The target is the TrbM protein from Burkholderiaceae.

Target sequence: MPSTRHIVAVLIASLLSIPSAMAEDNTEPCGALLCLAGAMIGHGGGGACTGYIDKYFSIISWRHGHMDLGATSANRMSFLNQCPSEDPATKQAVNDRYGTQTAL

Starting nanobody, numbered sequentially along the chain: DVQLVESGGGLVQAGGSLRLSCAASGFTFSDYLMYWGRQAPGKGREWVSGINWDGSFTAYAKSVKGRFTISRDNAKNTLYLQMNNLKPEDTALYYCARDEPSDPSREYWGQGTQVTVSS

In silico complex, binder last:
């Protein structure tokens, strides 16, 4: 007979399958990389890219009330590097192009 | 309803190849970034590969770059993962996902397809 253990195992597996680690790991940095790299080569993003691009540009470091361009670019590069993608040249090119900008 | 259905998994010897498919329905597939993830027993989820909406840019985790190829066919609403030179450490449940950047709690993923690589 099916036991309470089967029901509990299914519920436990469902709770363990909730994608908190995956969503936390790479969703925003990898999405930003994919969207910004596409924009650089003339393949502009659809509406799905707006959130990723907005996140990237929301990374701003301030110094004495002004945008610190060097720290902003460095922190944006650090953000892109959170994506586990093995694309160091692409990450650098994206950040060279956009790392000190406020928008596309 | 958003639905993602993975297929193509199985048991394969090390060095072998498999091609995974993910059939998508319930949304405009060509508007979305898509990715593959995997989860080995007792471990957290691992991002494997991602692809932008038109396939113009792809990205791969270090552990699979050079061995795996992500692709999509927007006319067929299907995402693919070609896996070559498989290793025992590639053993995992593989799932495709559509991301929701404004609300991570609304990510959609399939039930997954098991890949088991024997030594």
């Amino acid at each position: 007979m099916p036991s309470t253990r089967h029901i509990v195992a299914v519920l436990i597996a469902s709770l363990l399958s909730i994608p908190s680690a995956m969503a936390e790991d790479n969703t925003e940095p990898c999405g930003a990389l994919l969207c910004l790299a596409g924009a650089m080569i003339g393949h502009g993003g659809g509406g799905a890219c707006t959130g990723y691009i907005d996140k990237y540009f929301s990374i701003i470091s301030w110094r004495h009330g002004h945008m610190d361009l060097g720290a902003t670019s460095a922190n944006r590069m650090s953000f892109l590097n959170q994506c586990p993608s093995e694309d160091p040249a692409t990450k650098q090119a994206v950040n060279d192009r956009y790392g000190t900008q406020t928008a596309l | 309803d958003v639905q993602l259905v993975e297929s193509g998994g199985g048991l394969v010897q090390a060095g072998g190849s498999l091609r995974l498919s993910c059939a998508a329905s319930g949304f405009t597939f060509s508007d979305y970034l898509m990715y593959w993830g995997r989860q080995a027993p007792g471990k957290g989820r691992e991002w494997v590969s991602g692809i932008n909406w038109d396939g113009s840019f792809t990205a791969y985790a270090k552990s699979v770059k050079g061995r795996f190829t992500i692709s999509r066919d927007n006319a067929k609403n299907t995402l693919y993962l070609q896996m070559n030179n498989l290793k025992p450490e590639d053993t995992a449940l593989y799932y495709c996902a559509r991301d929701e950047p404004s609300d991570p709690s609304r990510e959609y993923w399939g039930q997954g397809t098991q890949v088991t690589v024997s030594s």

All structures here are computer models, and every effect on binding is predicted from them, not measured.

Problem: Binder F57, in CDR2, rests against target L34, A37 and T90. Binder D99, in CDR3, contacts target T27 and hydrogen-bonds to Y52. In the model, does F57W+D99L tighten or loosen the complex?

Solution: It loosens the modelled complex greatly, so the starting design remains the current lead. No reliable binding arrangement emerges. Tryptophan may be too bulky, and leucine cannot keep the hydrogen bond, but the two effects cannot be separated.

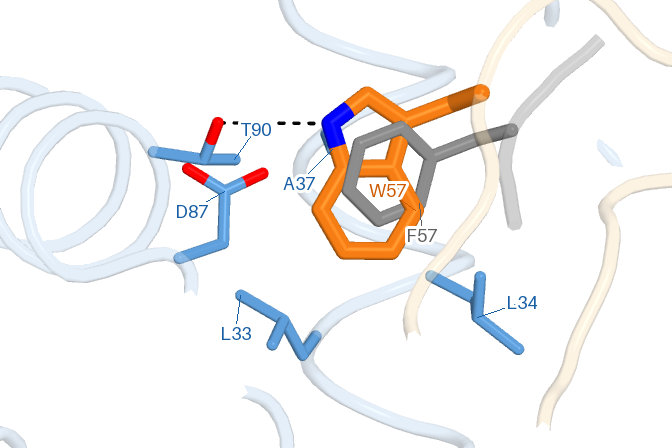
F57W near target L34, A37 and T90, with the old side chain gray, the new one orange and target residues blue. Dashes in these pictures mark polar contacts in a single prediction; a bond that most other predictions lack is treated as absent in the text.

Problem: In the binder's CDR2, G50 grazes target L34, while W53 lies against target C35, H43, G44, G45 and C49. Is G50L+W53K predicted to raise, lower or preserve binding?

Solution: It lowers predicted binding sharply and is dropped. The binder cannot be placed with confidence. Leucine may crowd a tight space, or lysine may bring charge to a largely uncharged patch.

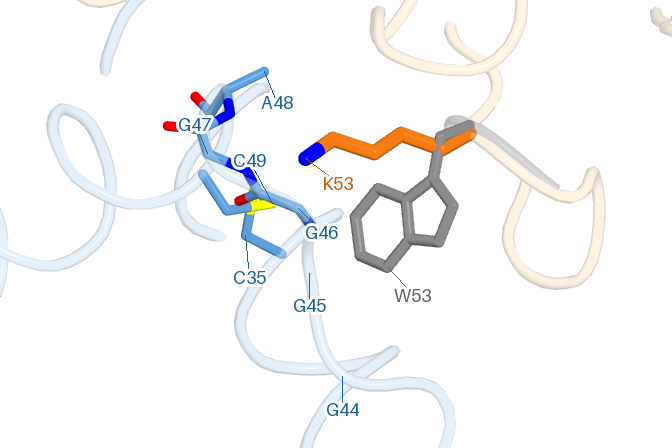
W53K laid onto the earlier pose, beside target C35, G44, G45 and C49.

Problem: Binder F57 meets target L34, A37 and T90, and binder P101, in CDR3, leans on target Y52. Is F57H+P101L expected to make the binder less effective?

Solution: Yes, it is predicted to be less effective, and the current lead stands. The new contacts are uncertain. Polar histidine may suit the nonpolar patch poorly, and losing proline may relax CDR3.

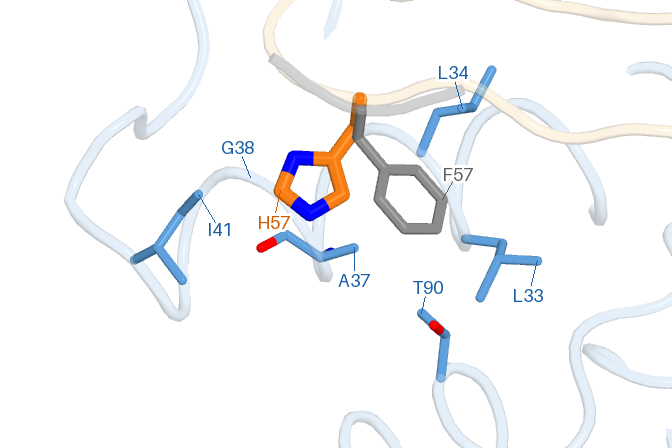
F57H among target L34, A37, I41 and T90.

Problem: Binder D31, in CDR1, only brushes target A48, as binder N52, in CDR2, does target L34 and G38. Does D31I+N52S make the modelled complex tighter or looser?

Solution: Much looser in the model, so neither substitution is kept. There is no dependable pose, and such faint original contacts do not explain the loss.

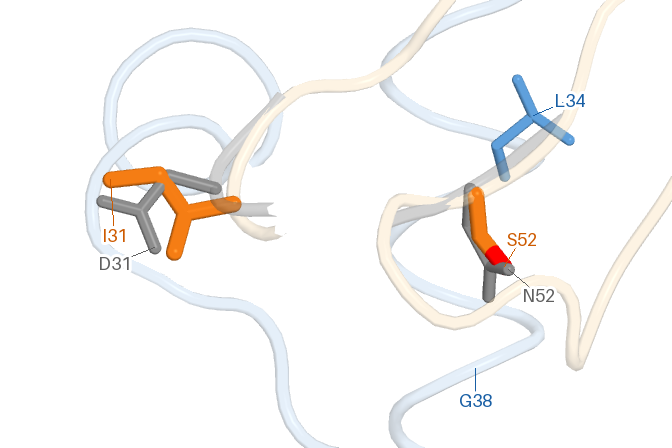
D31I+N52S overlaid on the earlier pose, with target L34 and G38.

Problem: Binder A59, in CDR2, just reaches target L34, S85 and D87. Binder R106, in CDR3, has no consistent partner. Does A59I+R106E raise, lower or preserve computed binding?

Solution: It raises computed binding, and this variant becomes the current lead. I59 nestles against target C30, L33, L34, S85 and D87, although binder F57 gives up target L34. E106 makes no steady contact. Isoleucine plausibly fills a gap between a target helix and loop, but the charge reversal could also contribute.

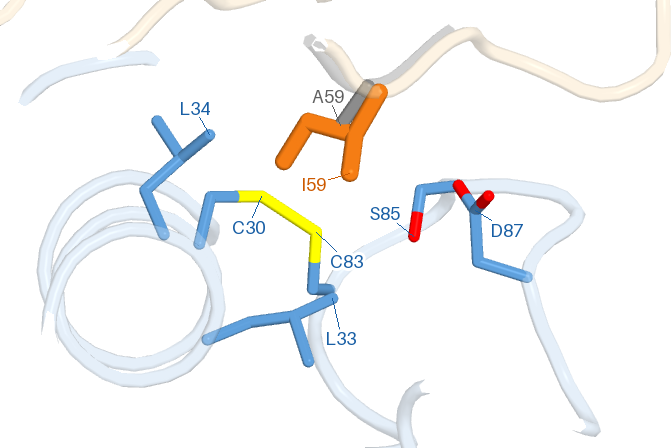
A59I surrounded by target C30, L33, L34, S85 and D87.

Problem: With A59I+R106E carried forward, binder F57 touches target A37 and T90. In the model, does F57H alone render the binder less effective?

Solution: Yes, far less effective by prediction, and it is discarded. No trustworthy pose results. This step isolates position 57 and suggests that a smaller, more polar ring cannot replace phenylalanine's hydrophobic surface.

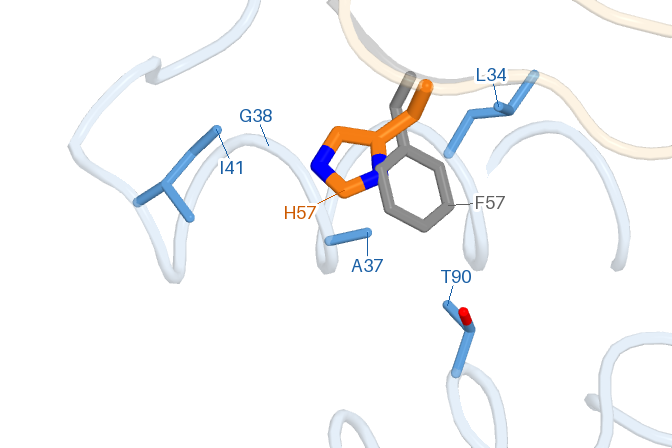
F57H beside target A37, G38, I41 and T90.

Problem: Binder D54, in CDR2, sits against target H43 and hydrogen-bonds to it. Does D54T tighten or loosen the computed complex?

Solution: The computed complex loosens markedly, so D54 stays. The variant's placement is unresolved. Threonine can form hydrogen bonds too, but probably lacks the reach or negative charge that suits aspartate to this histidine.

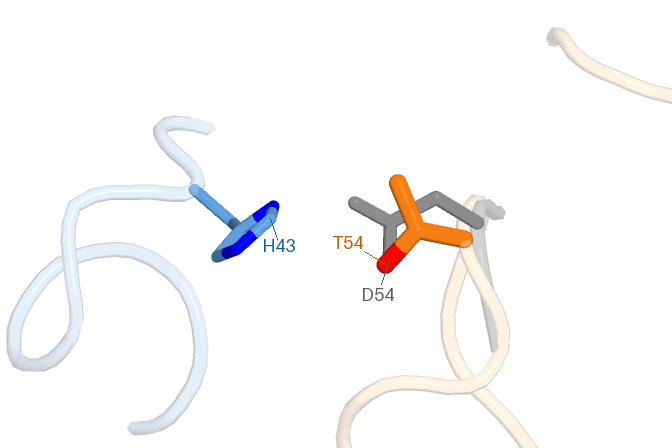
D54T superimposed on the earlier pose, next to target H43.

Problem: Binder L33, in CDR1, fits among target G31, L34, C35 and Y52. Binder I59 contacts target C30, L33, L34, S85 and D87. Indicate whether L33N+I59A raises, lowers or preserves predicted binding.

Solution: It lowers predicted binding steeply, leaving the current lead in place. The binder shifts: N33 keeps only target L34, and A59 scarcely reaches target L34 and S85. Packing is also lost between binder D54 and target H43, and between binder P101 and target A48. Both substitutions remove hydrophobic surface, which is the likely cause.

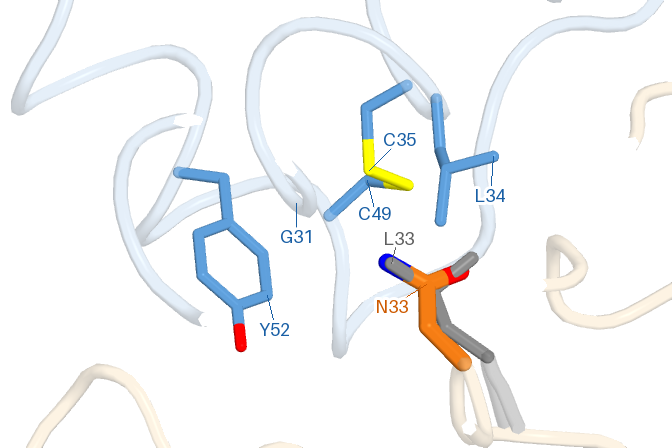
L33N facing target G31, L34, C35 and Y52.

Problem: Binder L33 contacts target G31, L34, C35 and Y52, while binder P104, in CDR3, rests on target E28. Does L33W+P104H leave the modelled binder less effective?

Solution: Yes, much less effective in the model, and the pair is set aside. No convincing pose is found. Tryptophan may overfill the space against the target's helices, though the CDR3 substitution may share the blame.

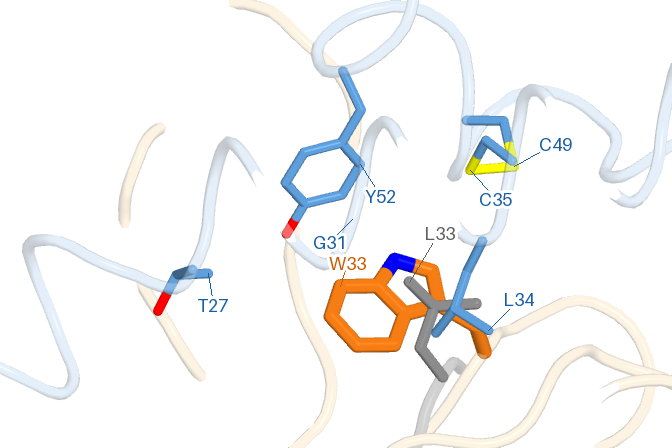
L33W with target T27, G31, L34, C35 and Y52.

Problem: Binder G50 makes only glancing contact with target L34. Is G50L on its own predicted to tighten or loosen the complex?

Solution: It is predicted to loosen it greatly, so glycine is retained. The model settles on no clear arrangement. There is probably no room for a large side chain here, which could also account for the result of G50L+W53K.

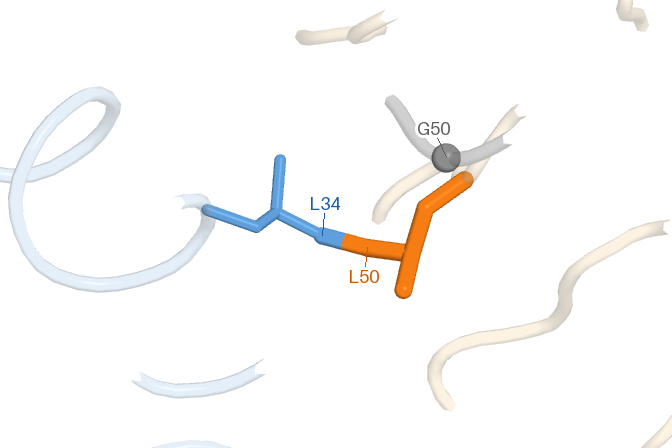
G50L next to target L34.

Problem: Binder Y35, in CDR1, lightly touches target T27, C30, G31, L34 and Y52. Does Y35H raise, lower or preserve modelled binding?

Solution: It lowers modelled binding and is not kept. H35 merely brushes target L34. Binder W47 gains target C83, while binder W53 loses target C35. The longer tyrosine probably covers this helical surface better, with its light contacts adding up.

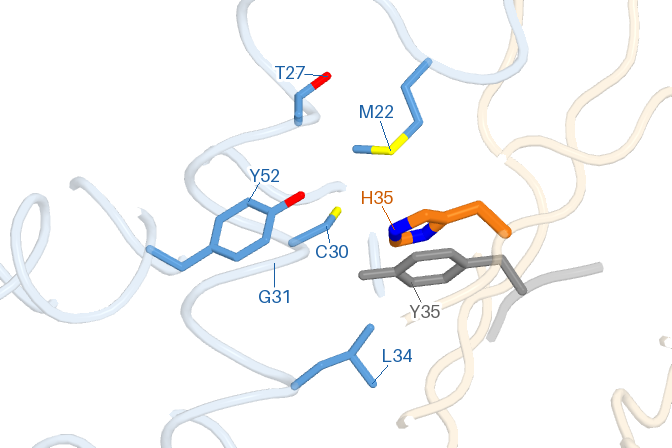
Y35H near target T27, C30, G31, L34 and Y52.

Problem: Binder L33 meets target G31, L34, C35 and Y52, and binder I59 bridges target C30, L33 and L34 to S85 and D87. Is L33F+I59A predicted to make the binder less effective?

Solution: Yes, predicted binding is far weaker, and the current lead holds. No reliable contacts can be assigned. A rigid ring may fit poorly at position 33, and alanine presumably reopens the gap at 59; either could be responsible.

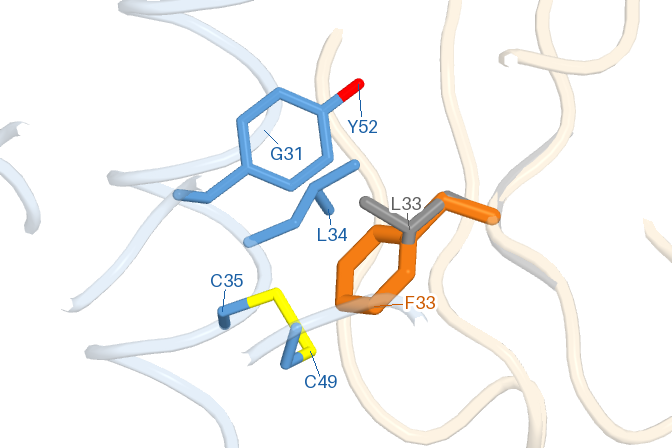
L33F laid onto the earlier pose, among target G31, L34, C35 and Y52.

Problem: Binder G50 skims target L34, and binder P104 lies against target E28. In the model, does G50Y+P104M tighten or loosen the complex?

Solution: It loosens the modelled complex severely, and both substitutions are dropped. The pose is indeterminate. Crowding at position 50 would fit both leucine and tyrosine, although losing P104 may matter too.

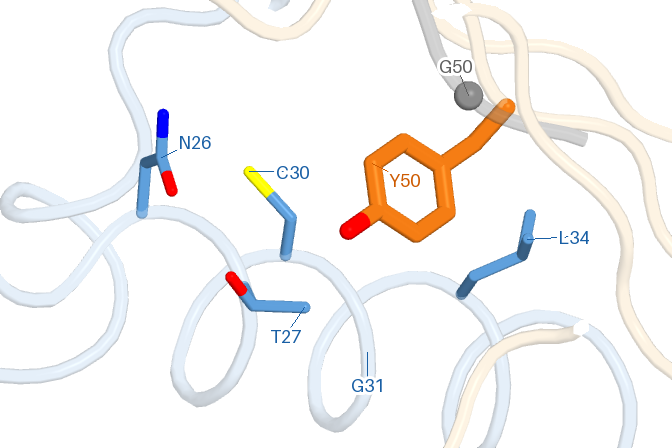
G50Y with target N26, T27, C30, G31 and L34.

Problem: Binder F57 sits on target A37 and T90. Is F57R expected to raise, lower or preserve binding?

Solution: Expected binding falls a long way, so F57 remains. R57 contacts target A37 and I41 and hydrogen-bonds to the A37 backbone. However, binder L33, W53 and P104 lose target G31, C35 and E28, respectively. The new bond apparently cannot offset a charge on a nonpolar patch and poorer packing elsewhere.

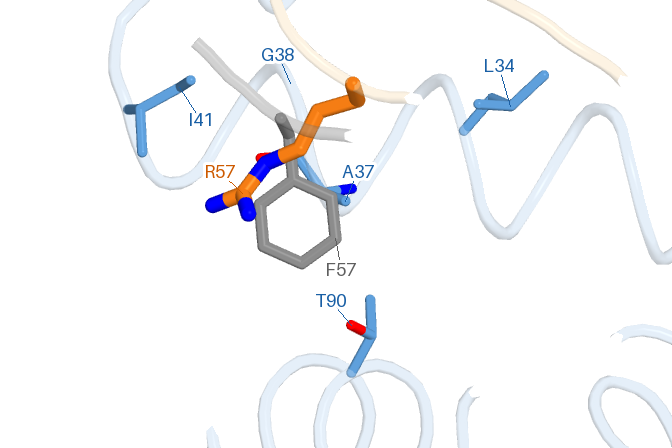
F57R alongside target A37, I41 and T90.

Problem: Binder I51, in CDR2, has marginal contact with target L34. Does I51Y render the binder less effective in the computation?

Solution: Yes, it is computed to be far less effective, and I51 is kept. No credible pose emerges, and the contacts offer little explanation. This position usually points into the nanobody's core, so tyrosine might distort CDR2.

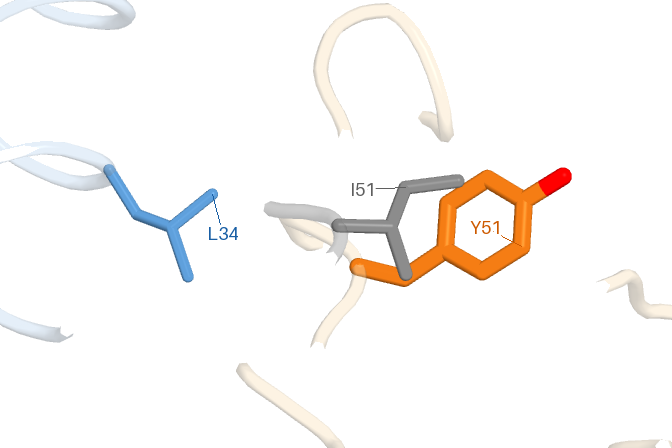
I51Y near target L34.

Problem: Binder D99 presses on target T27 and hydrogen-bonds to target Y52. Does D99P tighten or loosen the predicted complex?

Solution: It tightens the predicted complex and joins the current lead. P99 itself only grazes target T27 and Y52, but binder Y35 now lies against target T27 and C30 and hydrogen-bonds to the T27 backbone. Binder W53 meanwhile loses target C35, H43 and G44. Proline may shape CDR3 so that Y35 seats better, outweighing the lost contacts.

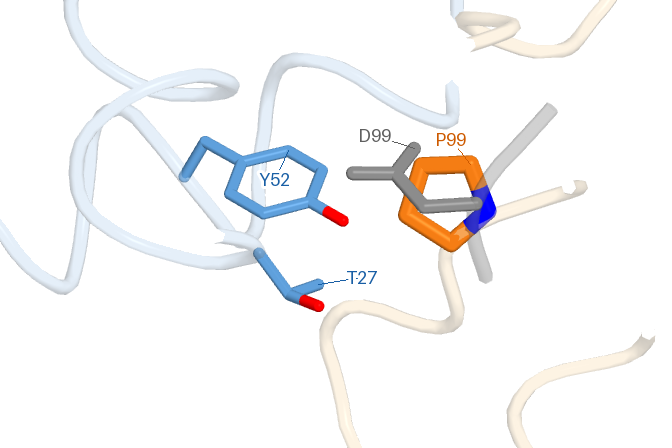
D99P with target T27 and Y52.

Problem: With D99P in place, binder W53 touches target G45 and hydrogen-bonds to its backbone. Binder E100, in CDR3, brushes target T27 and Y52. Does W53N+E100D raise, lower or preserve predicted binding?

Solution: It raises predicted binding greatly and becomes the current lead. The binder shifts, N53 settles against target A48, and binder K65 gains a salt bridge to target D87, a pairing also present in the starting design. D100 has the same faint contacts as E100. Shedding the bulky ring may let the interface settle, but neither substitution can be credited alone.

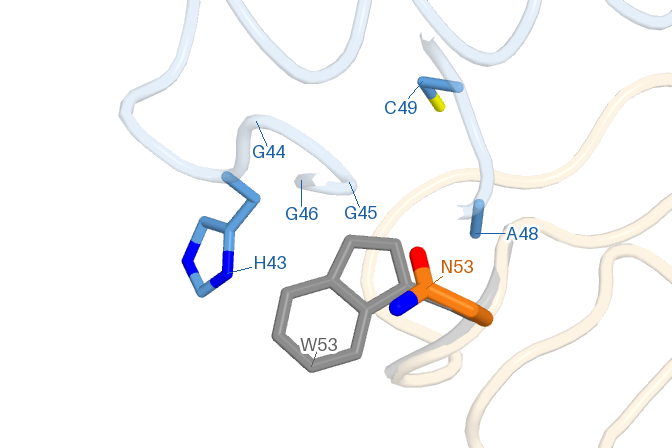
W53N beside target H43, G45, A48 and C49.

The best design overall carries W53N+A59I+D99P+E100D+R106E. Its interface is modelled with confidence, and it is predicted to bind far better than the start.

Final sequence: DVQLVESGGGLVQAGGSLRLSCAASGFTFSDYLMYWGRQAPGKGREWVSGINNDGSFTIYAKSVKGRFTISRDNAKNTLYLQMNNLKPEDTALYYCARPDPSDPSEEYWGQGTQVTVSS

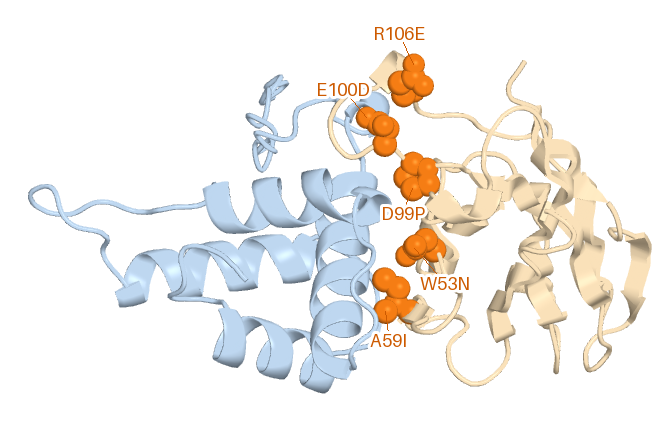
The whole final complex, with the target pale blue, the binder pale orange and side chains that differ from the start as orange spheres.

Against this target, the predictions favor well-sized hydrophobic side chains over the helical surface around target C30 to A37. That means leucine at binder position 33, phenylalanine at 57 and isoleucine at 59. They also favor tyrosine at 35, which hydrogen-bonds to the backbone of target T27 and G31, together with proline at 99. A large ring at 53 appears unnecessary, since asparagine there, paired with aspartate at 100, is preferred.

Around this core, the favored design keeps binder D54 bonded to target H43. Its framework holds the target loop from C83 to D87: binder W47 supplies aromatic packing, Y60 a backbone hydrogen bond to target E86, and K65 the salt bridge to target D87, although none of these three was varied.

The predictions disfavor bulk at binder position 50, tyrosine at 51, threonine at 54, histidine at 35, and polar or charged residues at 57. Asparagine or aromatic residues at 33, and replacements for P104, also look best avoided, though that evidence comes only from paired substitutions.